User: The target is a DUF3310 domain-containing protein.

Target sequence: MTDIINEPDHYKAGGLEAIDVLEAFFPDDPLGWQVGKYILRYKKKNGLEDLQKAEVYLKRLIAKLTPEPPVETPREPRVWDSLLYVPFTVRVVDEDRDIWSYRQPEGWGYARRQGNWMRARYDLTNYCGPFTEMLDG

Starting minibinder: SSFESLSPANKAKVRKLDAQIEDLVKLAARDFKERLGKLKANMGGSEAKTVAIWESFLPKLRSIIAQPAELNKQIDEIKAQ

Modelled complex:
């Protein structure tokens, strides 16, 4: 306790550094930022509630990073208007037939037909949709 | 009822419980920063390693979150008197 009191702005400085790291690992996705926000910039009266919110966002982030179990029955591909809603473990195709995938720590990128994967250099997440799921199997 | 209407003894109890909750929140923040350091050190590494680092943090956060539930219940009971 006294070490924290004797180091003013420790949590504030750690919060800024943490947000920068989260943005480097999860560019183009607010879930990492939300986890950092609630863990590192709590209010005394709402500290537990902020940790509970951080847990919700951390669960969502882990779910986006975790491959989905194989689906035994055929289903229709999912379609999204924005990459913000696409799980990190799925590949999607846009209307130009570019294949999009998420790589850590680079973020979203795409491969043109027979081309190499390229990190998206601009915020194309809202301009290249709709994005259609590529199913395995 | 506000904190100001509590007896001096009950104010002391609430302050102690609030301090315990604050310590637990600060522990979570510190451990999260340590995990971010491990992620930064693993930059460019395998996605499986990155997922494992994040997954190891979730049970720790859950453990820290569960501990203050009884403390908050005690605070609420004091304030309801």

All structures and outcomes here are computed predictions, not measurements.

I need a binder at least as good as the starting one. Does P68N clear that bar?

Expert: Yes, it is predicted to surpass it by a wide margin. Position 68, in the binder's second helix, rests against target L48 as either proline or asparagine. Elsewhere, binder K33 gains contact with target I4 and a hydrogen bond to target Y11, while binder I65 leaves target L48. Proline lacks a backbone NH for helical hydrogen bonding, so replacing it may steady the helix. This becomes the working design.

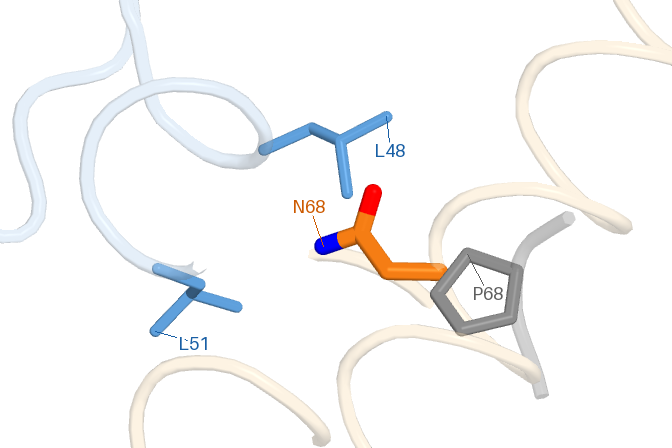
P68N beside target L48 and L51, with the old side chain gray, the new one orange and target residues blue. Only one of the repeated predictions is pictured each time, with dashes for its possible hydrogen bonds; a bond that most other predictions lack is treated as absent in the text.

User: Does adding V25H, K33L and E47Q enhance affinity over the working design?

Expert: Yes, predicted affinity is enhanced. In the first helix, H25 keeps valine's contact with target Y42 and also reaches target G47 and L51. L33 stays against target L40 but gives up lysine's contacts with target I4 and Y11. Position 47, in the second helix, only grazes the target either way. Broader packing at 25 and a nonpolar partner for target L40 may help, though neither is tested alone. All three changes carry forward.

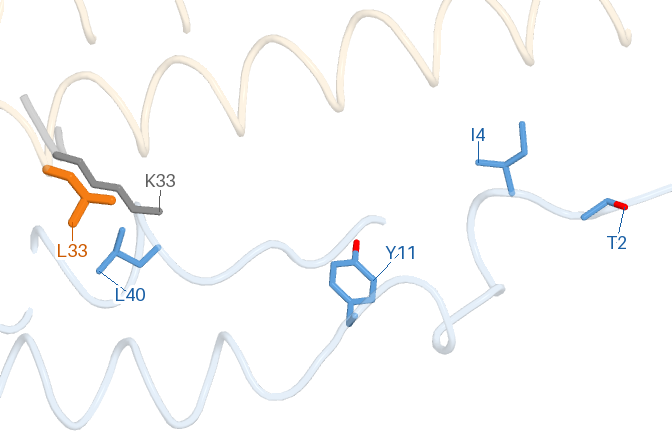
K33L with target T2, I4, Y11 and L40.

User: Do M43A, W54L and R62Q make the association less stable?

Expert: No, modelled stability is about the same. In the binder's loop, A43 loses methionine's packing against target P105 and E106. In the second helix, L54 keeps target L58, L61 and I62, but loses tryptophan's contact with target F26 and its hydrogen bond to target Q104. Q62 trades a salt bridge to target E55 for a hydrogen bond. Leucine may preserve the nonpolar packing that matters most at 54. The working design stays as it is.

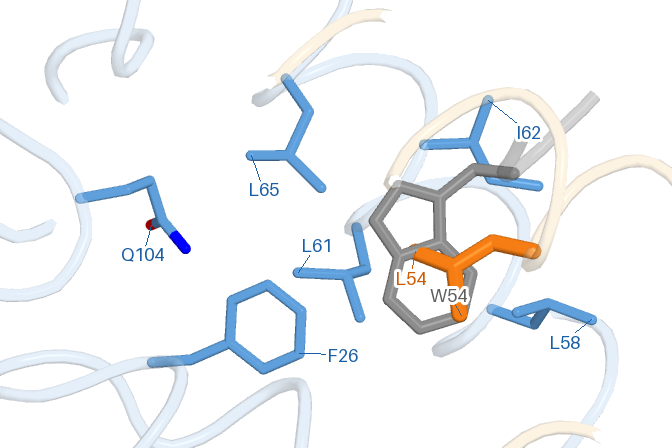
W54L with target F26, L58, L61, I62, L65 and Q104.

User: Is the design with L33P, L39H and L58K worse at binding?

Expert: Yes, it is predicted to be far worse. In the working design, binder L33 meets target L40, binder L39 brushes target Q104 and P105, and binder L58 lies against target L58, K59 and I62. The variant cannot be placed reliably, so its contacts are unknown. Proline could disrupt the first helix, and lysine could bring charge into a largely nonpolar patch, but the effects cannot be separated.

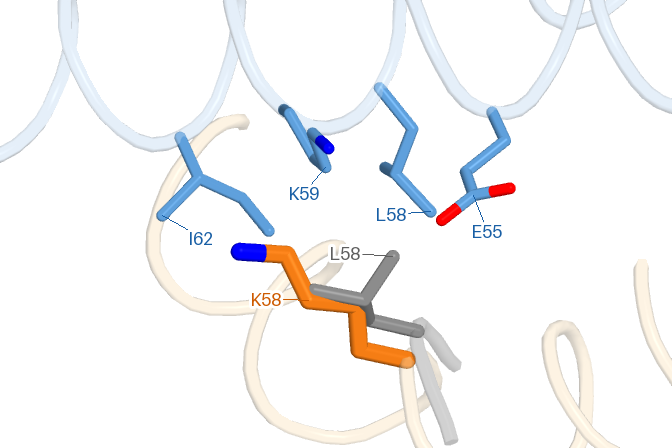
L58K laid onto the working design's pose, with target E55, L58, K59 and I62.

User: I'm worried M43E might wreck binding. Should I be?

Expert: No, it is expected to improve binding. Methionine in the binder's loop sits against target P105 and E106, whereas glutamate makes no lasting contact. Binder K40 also loses its packing with target F25. Glutamate suits a position open to water, but the contacts do not explain the gain. M43E joins the working design.

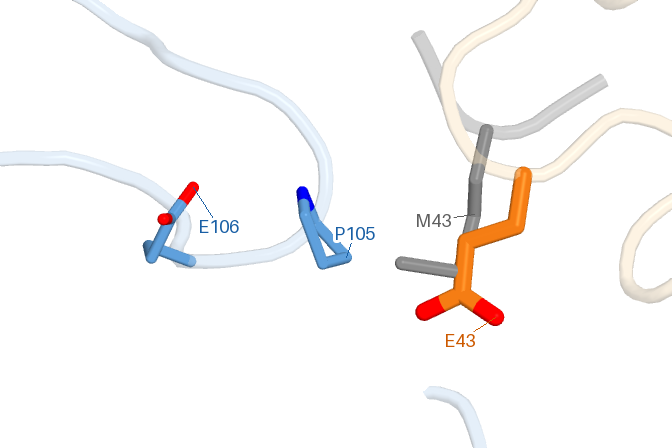
M43E near target P105 and E106.

User: Is the F57D design at least as good as the working design?

Expert: No, it is predicted to fall far short. F57, in the second helix, presses against target I39 and L58. Aspartate holds neither, the binder shifts, and binder L61 and N68 lose target I39 and L51, respectively. A short, charged side chain probably cannot replace a ring covering this hydrophobic surface.

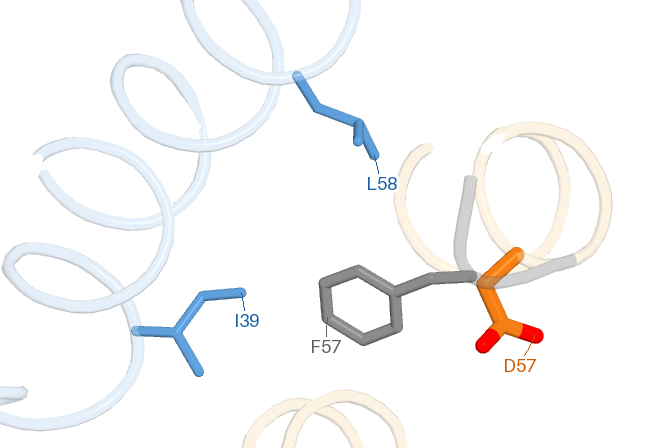
F57D with target I39 and L58.

User: Do F32I, K40V and L58S together enhance affinity?

Expert: No, computed affinity is greatly diminished, and no dependable arrangement of the complex emerges. Beforehand, F32 in the first helix nestles among target F26, V35, G36, I39 and L40, binder K40 skims target F25, and binder L58 meets target L58, K59 and I62. Smaller side chains at 32 and 58 may leave gaps beneath both helices, though no single change can be blamed.

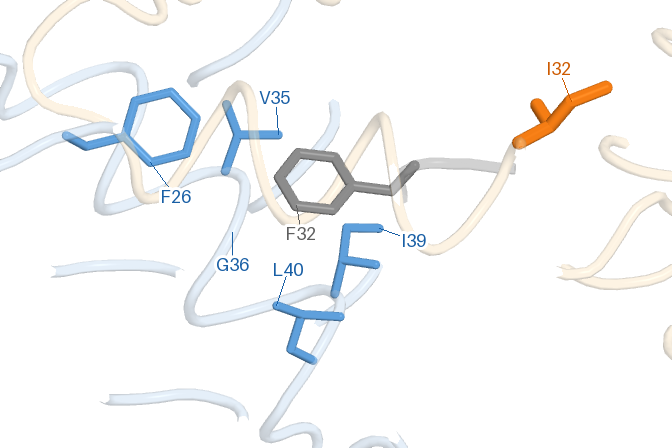
F32I laid onto the working design's pose, with target F26, V35, G36, I39 and L40.

User: Does F32R alone make the association less stable?

Expert: Yes, it is predicted to become much less stable. Phenylalanine fills the nonpolar site around target V35, I39 and L40, while the arginine design has no trustworthy placement. The likely reason is the cost of taking a charged group out of water and burying it among hydrocarbon side chains.

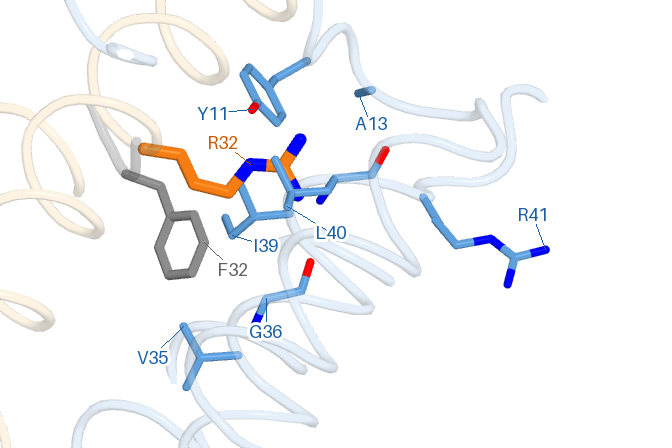
F32R laid onto the working design's pose, with target Y11, A13, V35, G36, I39, L40 and R41.

User: Is the design with E22L, L61N and N72F a worse binder?

Expert: Yes, far worse in the predictions. In the working design, E22 in the first helix hydrogen-bonds to target Y42. In the second, L61 contacts target I39, A54 and E55, and N72 grazes target L48. The variant's position is too uncertain to give contacts. Leucine cannot make that hydrogen bond, and asparagine puts a polar amide at a packed position, so either might contribute, as might the added bulk at 72.

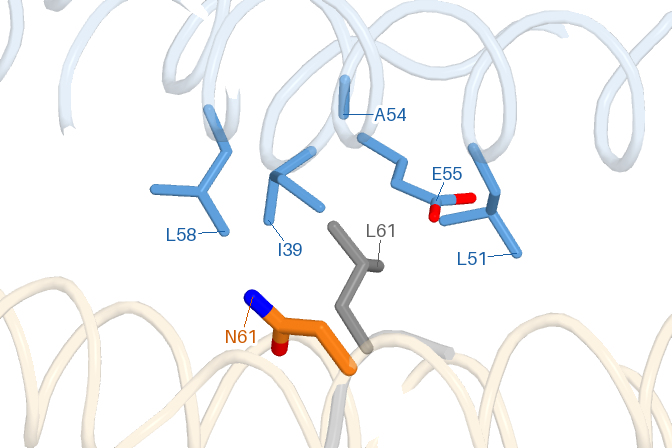
L61N laid onto the working design's pose, with target I39, L51, A54, E55 and L58.

User: Should I worry that R62V will spoil binding?

Expert: No, it seems to leave predicted binding alone. Valine, in the second helix, still touches target E55. It gives up arginine's salt bridge there, but also removes a positive charge near target K59, and these effects may offset each other. Binder F57 loses contact with target I39. The working design keeps R62.

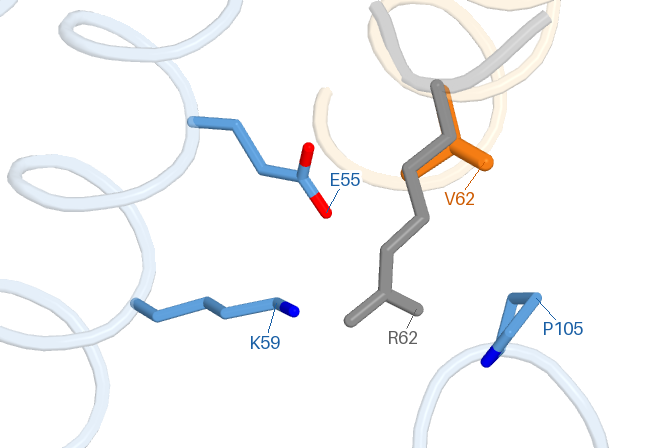
R62V with target E55, K59 and P105.

User: I need to at least match the working design. Does E55R in the binder manage that?

Expert: Yes, it is predicted to match it. Both side chains lean on target I62 from the second helix, and binder Q47 gains a hydrogen bond to the backbone of target L65. Since reversing the charge matters so little, the contact probably uses the side chain's carbon stem. The change is not kept.

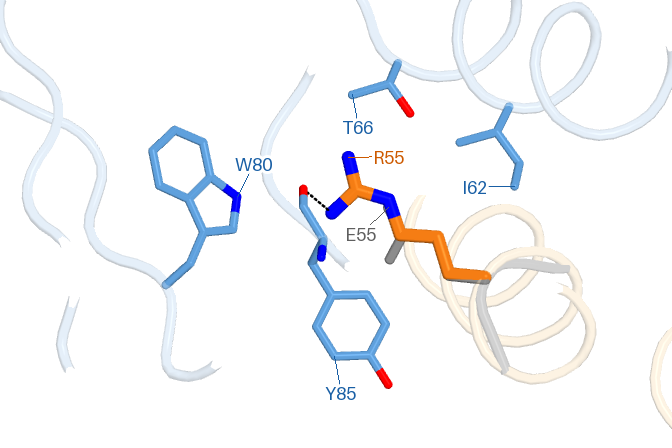
E55R with the old binder laid onto the new pose, beside target I62, T66, W80 and Y85.

User: Does R62Q on its own enhance affinity?

Expert: No, modelled affinity is comparable. Glutamine stays against target E55, replacing the salt bridge with a hydrogen bond and removing the like charge near target K59. Binder Q47 again bonds to the backbone of target L65. As with valine, the salt bridge appears dispensable, and the working design is unchanged.

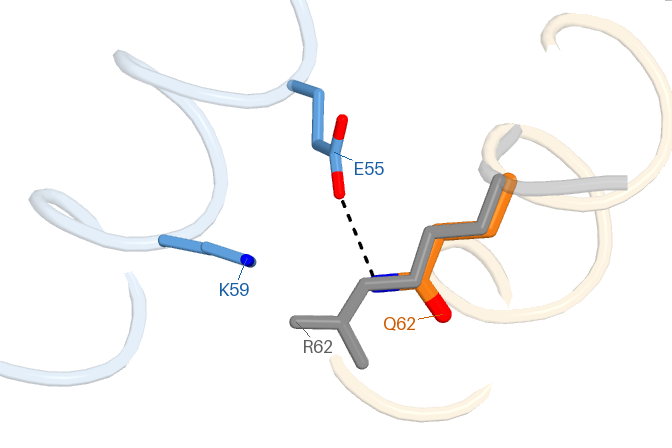
R62Q with target E55 and K59.

User: Do H25Q, F57L and N68Q destabilize the association?

Expert: Yes, it is computed to be less stable. Q25 keeps target Y42 but loses G47 and L51, L57 keeps target L58 but loses I39, and Q68 keeps target L48 but loses L51. Binder L61 moves from target I39 to L51, and binder L58 leaves target I62. Thinner packing at several sites plausibly explains the decline, without singling out one change.

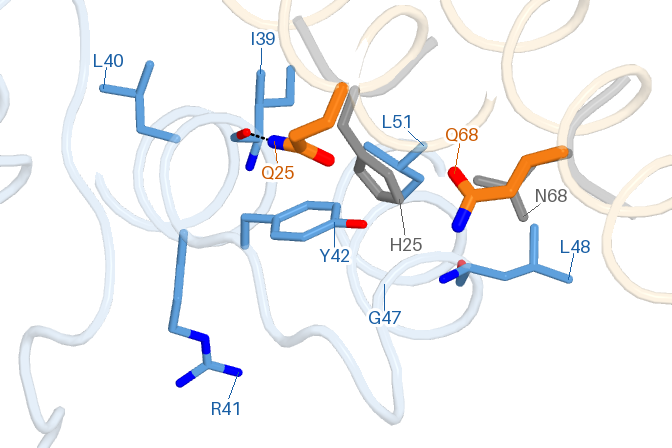
H25Q and N68Q with target I39, L40, R41, Y42, G47, L48 and L51.

User: Is the E22D design worse at binding the target?

Expert: No, it is predicted to be equivalent. The shorter acid preserves the hydrogen bond to target Y42 and adds a salt bridge to target K44. Surface salt bridges compete with water, which may be why this one brings no clear benefit. The working design keeps E22.

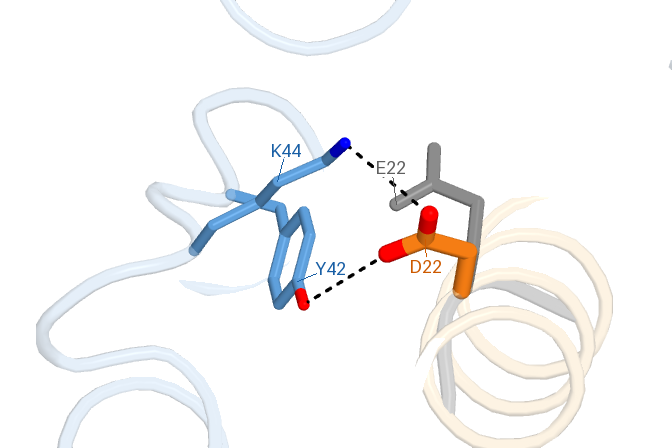
E22D with target Y42 and K44.

User: I'm concerned that K13E, Q47P and A69E could ruin binding. Should I be?

Expert: No, predicted binding is about the same. Position 13, in the first helix, has no persistent target contact either way. P47 loses glutamine's faint touch on target L65 and F88. In the second helix, E69 keeps alanine's contact with target L48 and adds a hydrogen bond to target Q52, while binder N68 loses target L51. These look like minor trades at the rim, and none is carried forward.

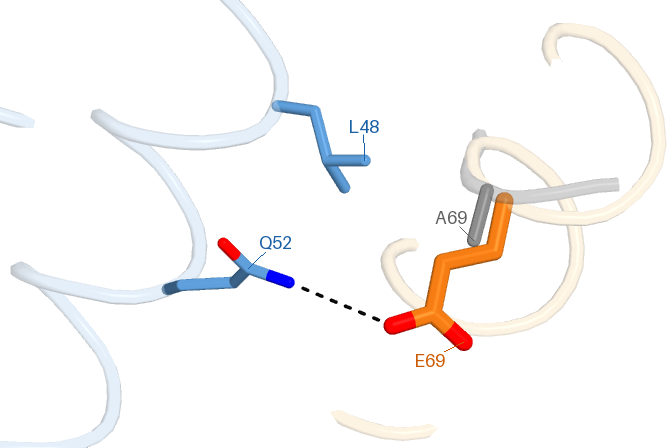
A69E with target L48 and Q52.

User: Does I65Y clear the bar set by the working design?

Expert: No, it is predicted to fall short. I65, in the second helix, fits against target L51, Q52 and E55. Tyrosine exchanges target E55 for L48 and hydrogen-bonds to target Q52. Binder H25 and Q47 gain hydrogen bonds to the target backbone, and binder T50 reaches target Q104, but H25 loses target G47 and L51. The larger ring may disturb the fit around target L51 more than the new bonds repay.

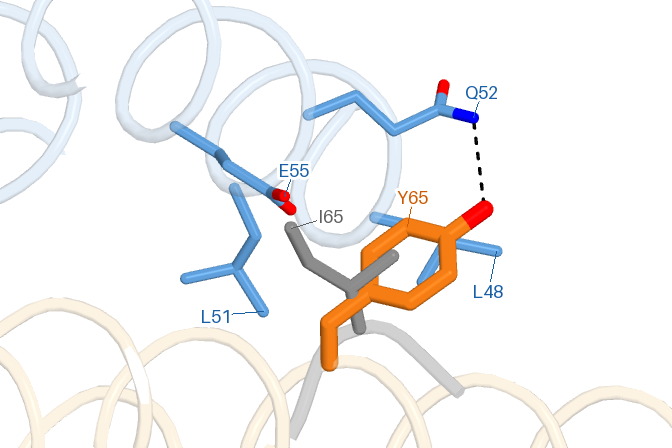
I65Y with target L48, L51, Q52 and E55.

User: Does the design with F32V, K40L and Q47Y show enhanced affinity?

Expert: No, predicted affinity is diminished. V32 retains target I39 and L40 but loses F26, V35 and G36, and binder L36 and W54 also lose target F26. Positions 40 and 47, previously marginal, engage more: L40 of the binder meets target L22, and Y47 meets target F88, T89 and Y102. These additions probably cannot make up for an underfilled site at 32, although that change is not isolated.

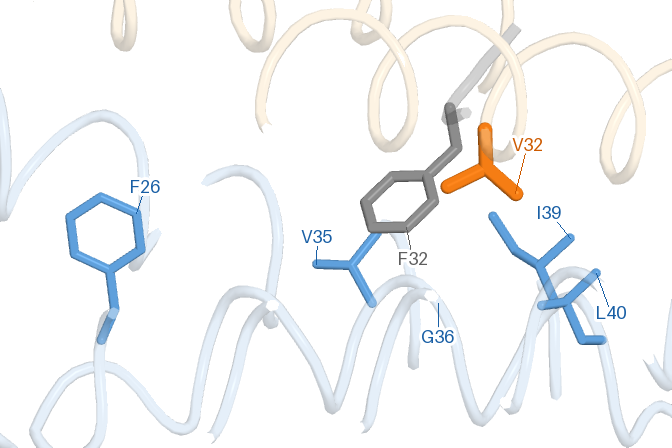
F32V with target F26, V35, G36, I39 and L40.

User: Does Q47R make the association less stable?

Expert: No, computed stability is about the same. Glutamine only brushes target L65 and F88, while the longer arginine lies against both and reaches target T89. Extra contact at this edge seems to count for little, and the change is not kept.

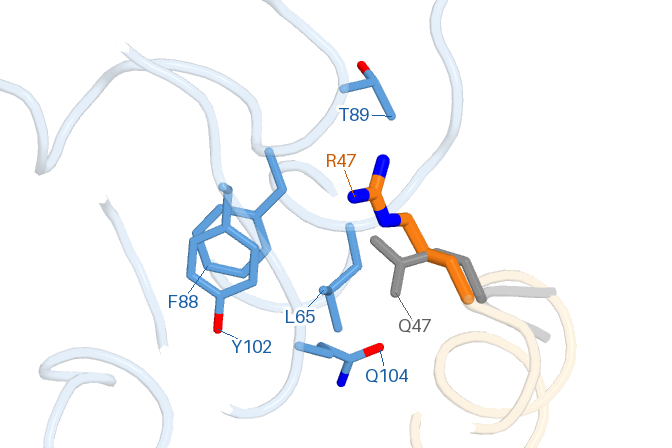
Q47R with target L65, F88, T89, Y102 and Q104.

User: Which design is best overall, and what does this target want from a binder?

Expert: The best carries P68N, V25H, K33L, E47Q and M43E. It is predicted to bind far better than the start, with a confidently modelled interface.

Final sequence: SSFESLSPANKAKVRKLDAQIEDLHKLAARDFLERLGKLKANEGGSQAKTVAIWESFLPKLRSIIAQNAELNKQIDEIKAQ

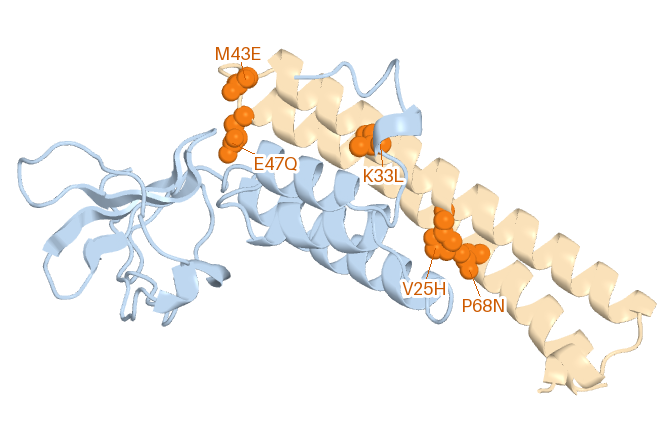
The whole final complex, with the target pale blue, the binder pale orange and side chains that differ from the start as orange spheres.

The predictions favor two helices covering the target's hydrophobic surface. The clearest preferences are phenylalanine at binder 32, among target F26, V35, G36, I39 and L40, and phenylalanine at 57, against target I39 and L58. Binder L36, W54, L58 and L61 extend that nonpolar face, although none is changed alone and leucine at 54 is tolerated in one combination. Around target L48 and L51, the predictions favor isoleucine over tyrosine at binder 65 and asparagine over proline at 68. Histidine at 25 and leucine at 33 are favored as part of a group, and glutamate is preferred to methionine at loop position 43.

Binder positions 22, 47, 55 and 62 accept the alternatives tried alone, and extra hydrogen bonds or salt bridges there bring no clear predicted gain. The predictions argue against charge at 32 or 57, added bulk at 65 and proline at 68. Less directly, they also argue against smaller side chains at 32 or 57 and polar ones at 58 or 61.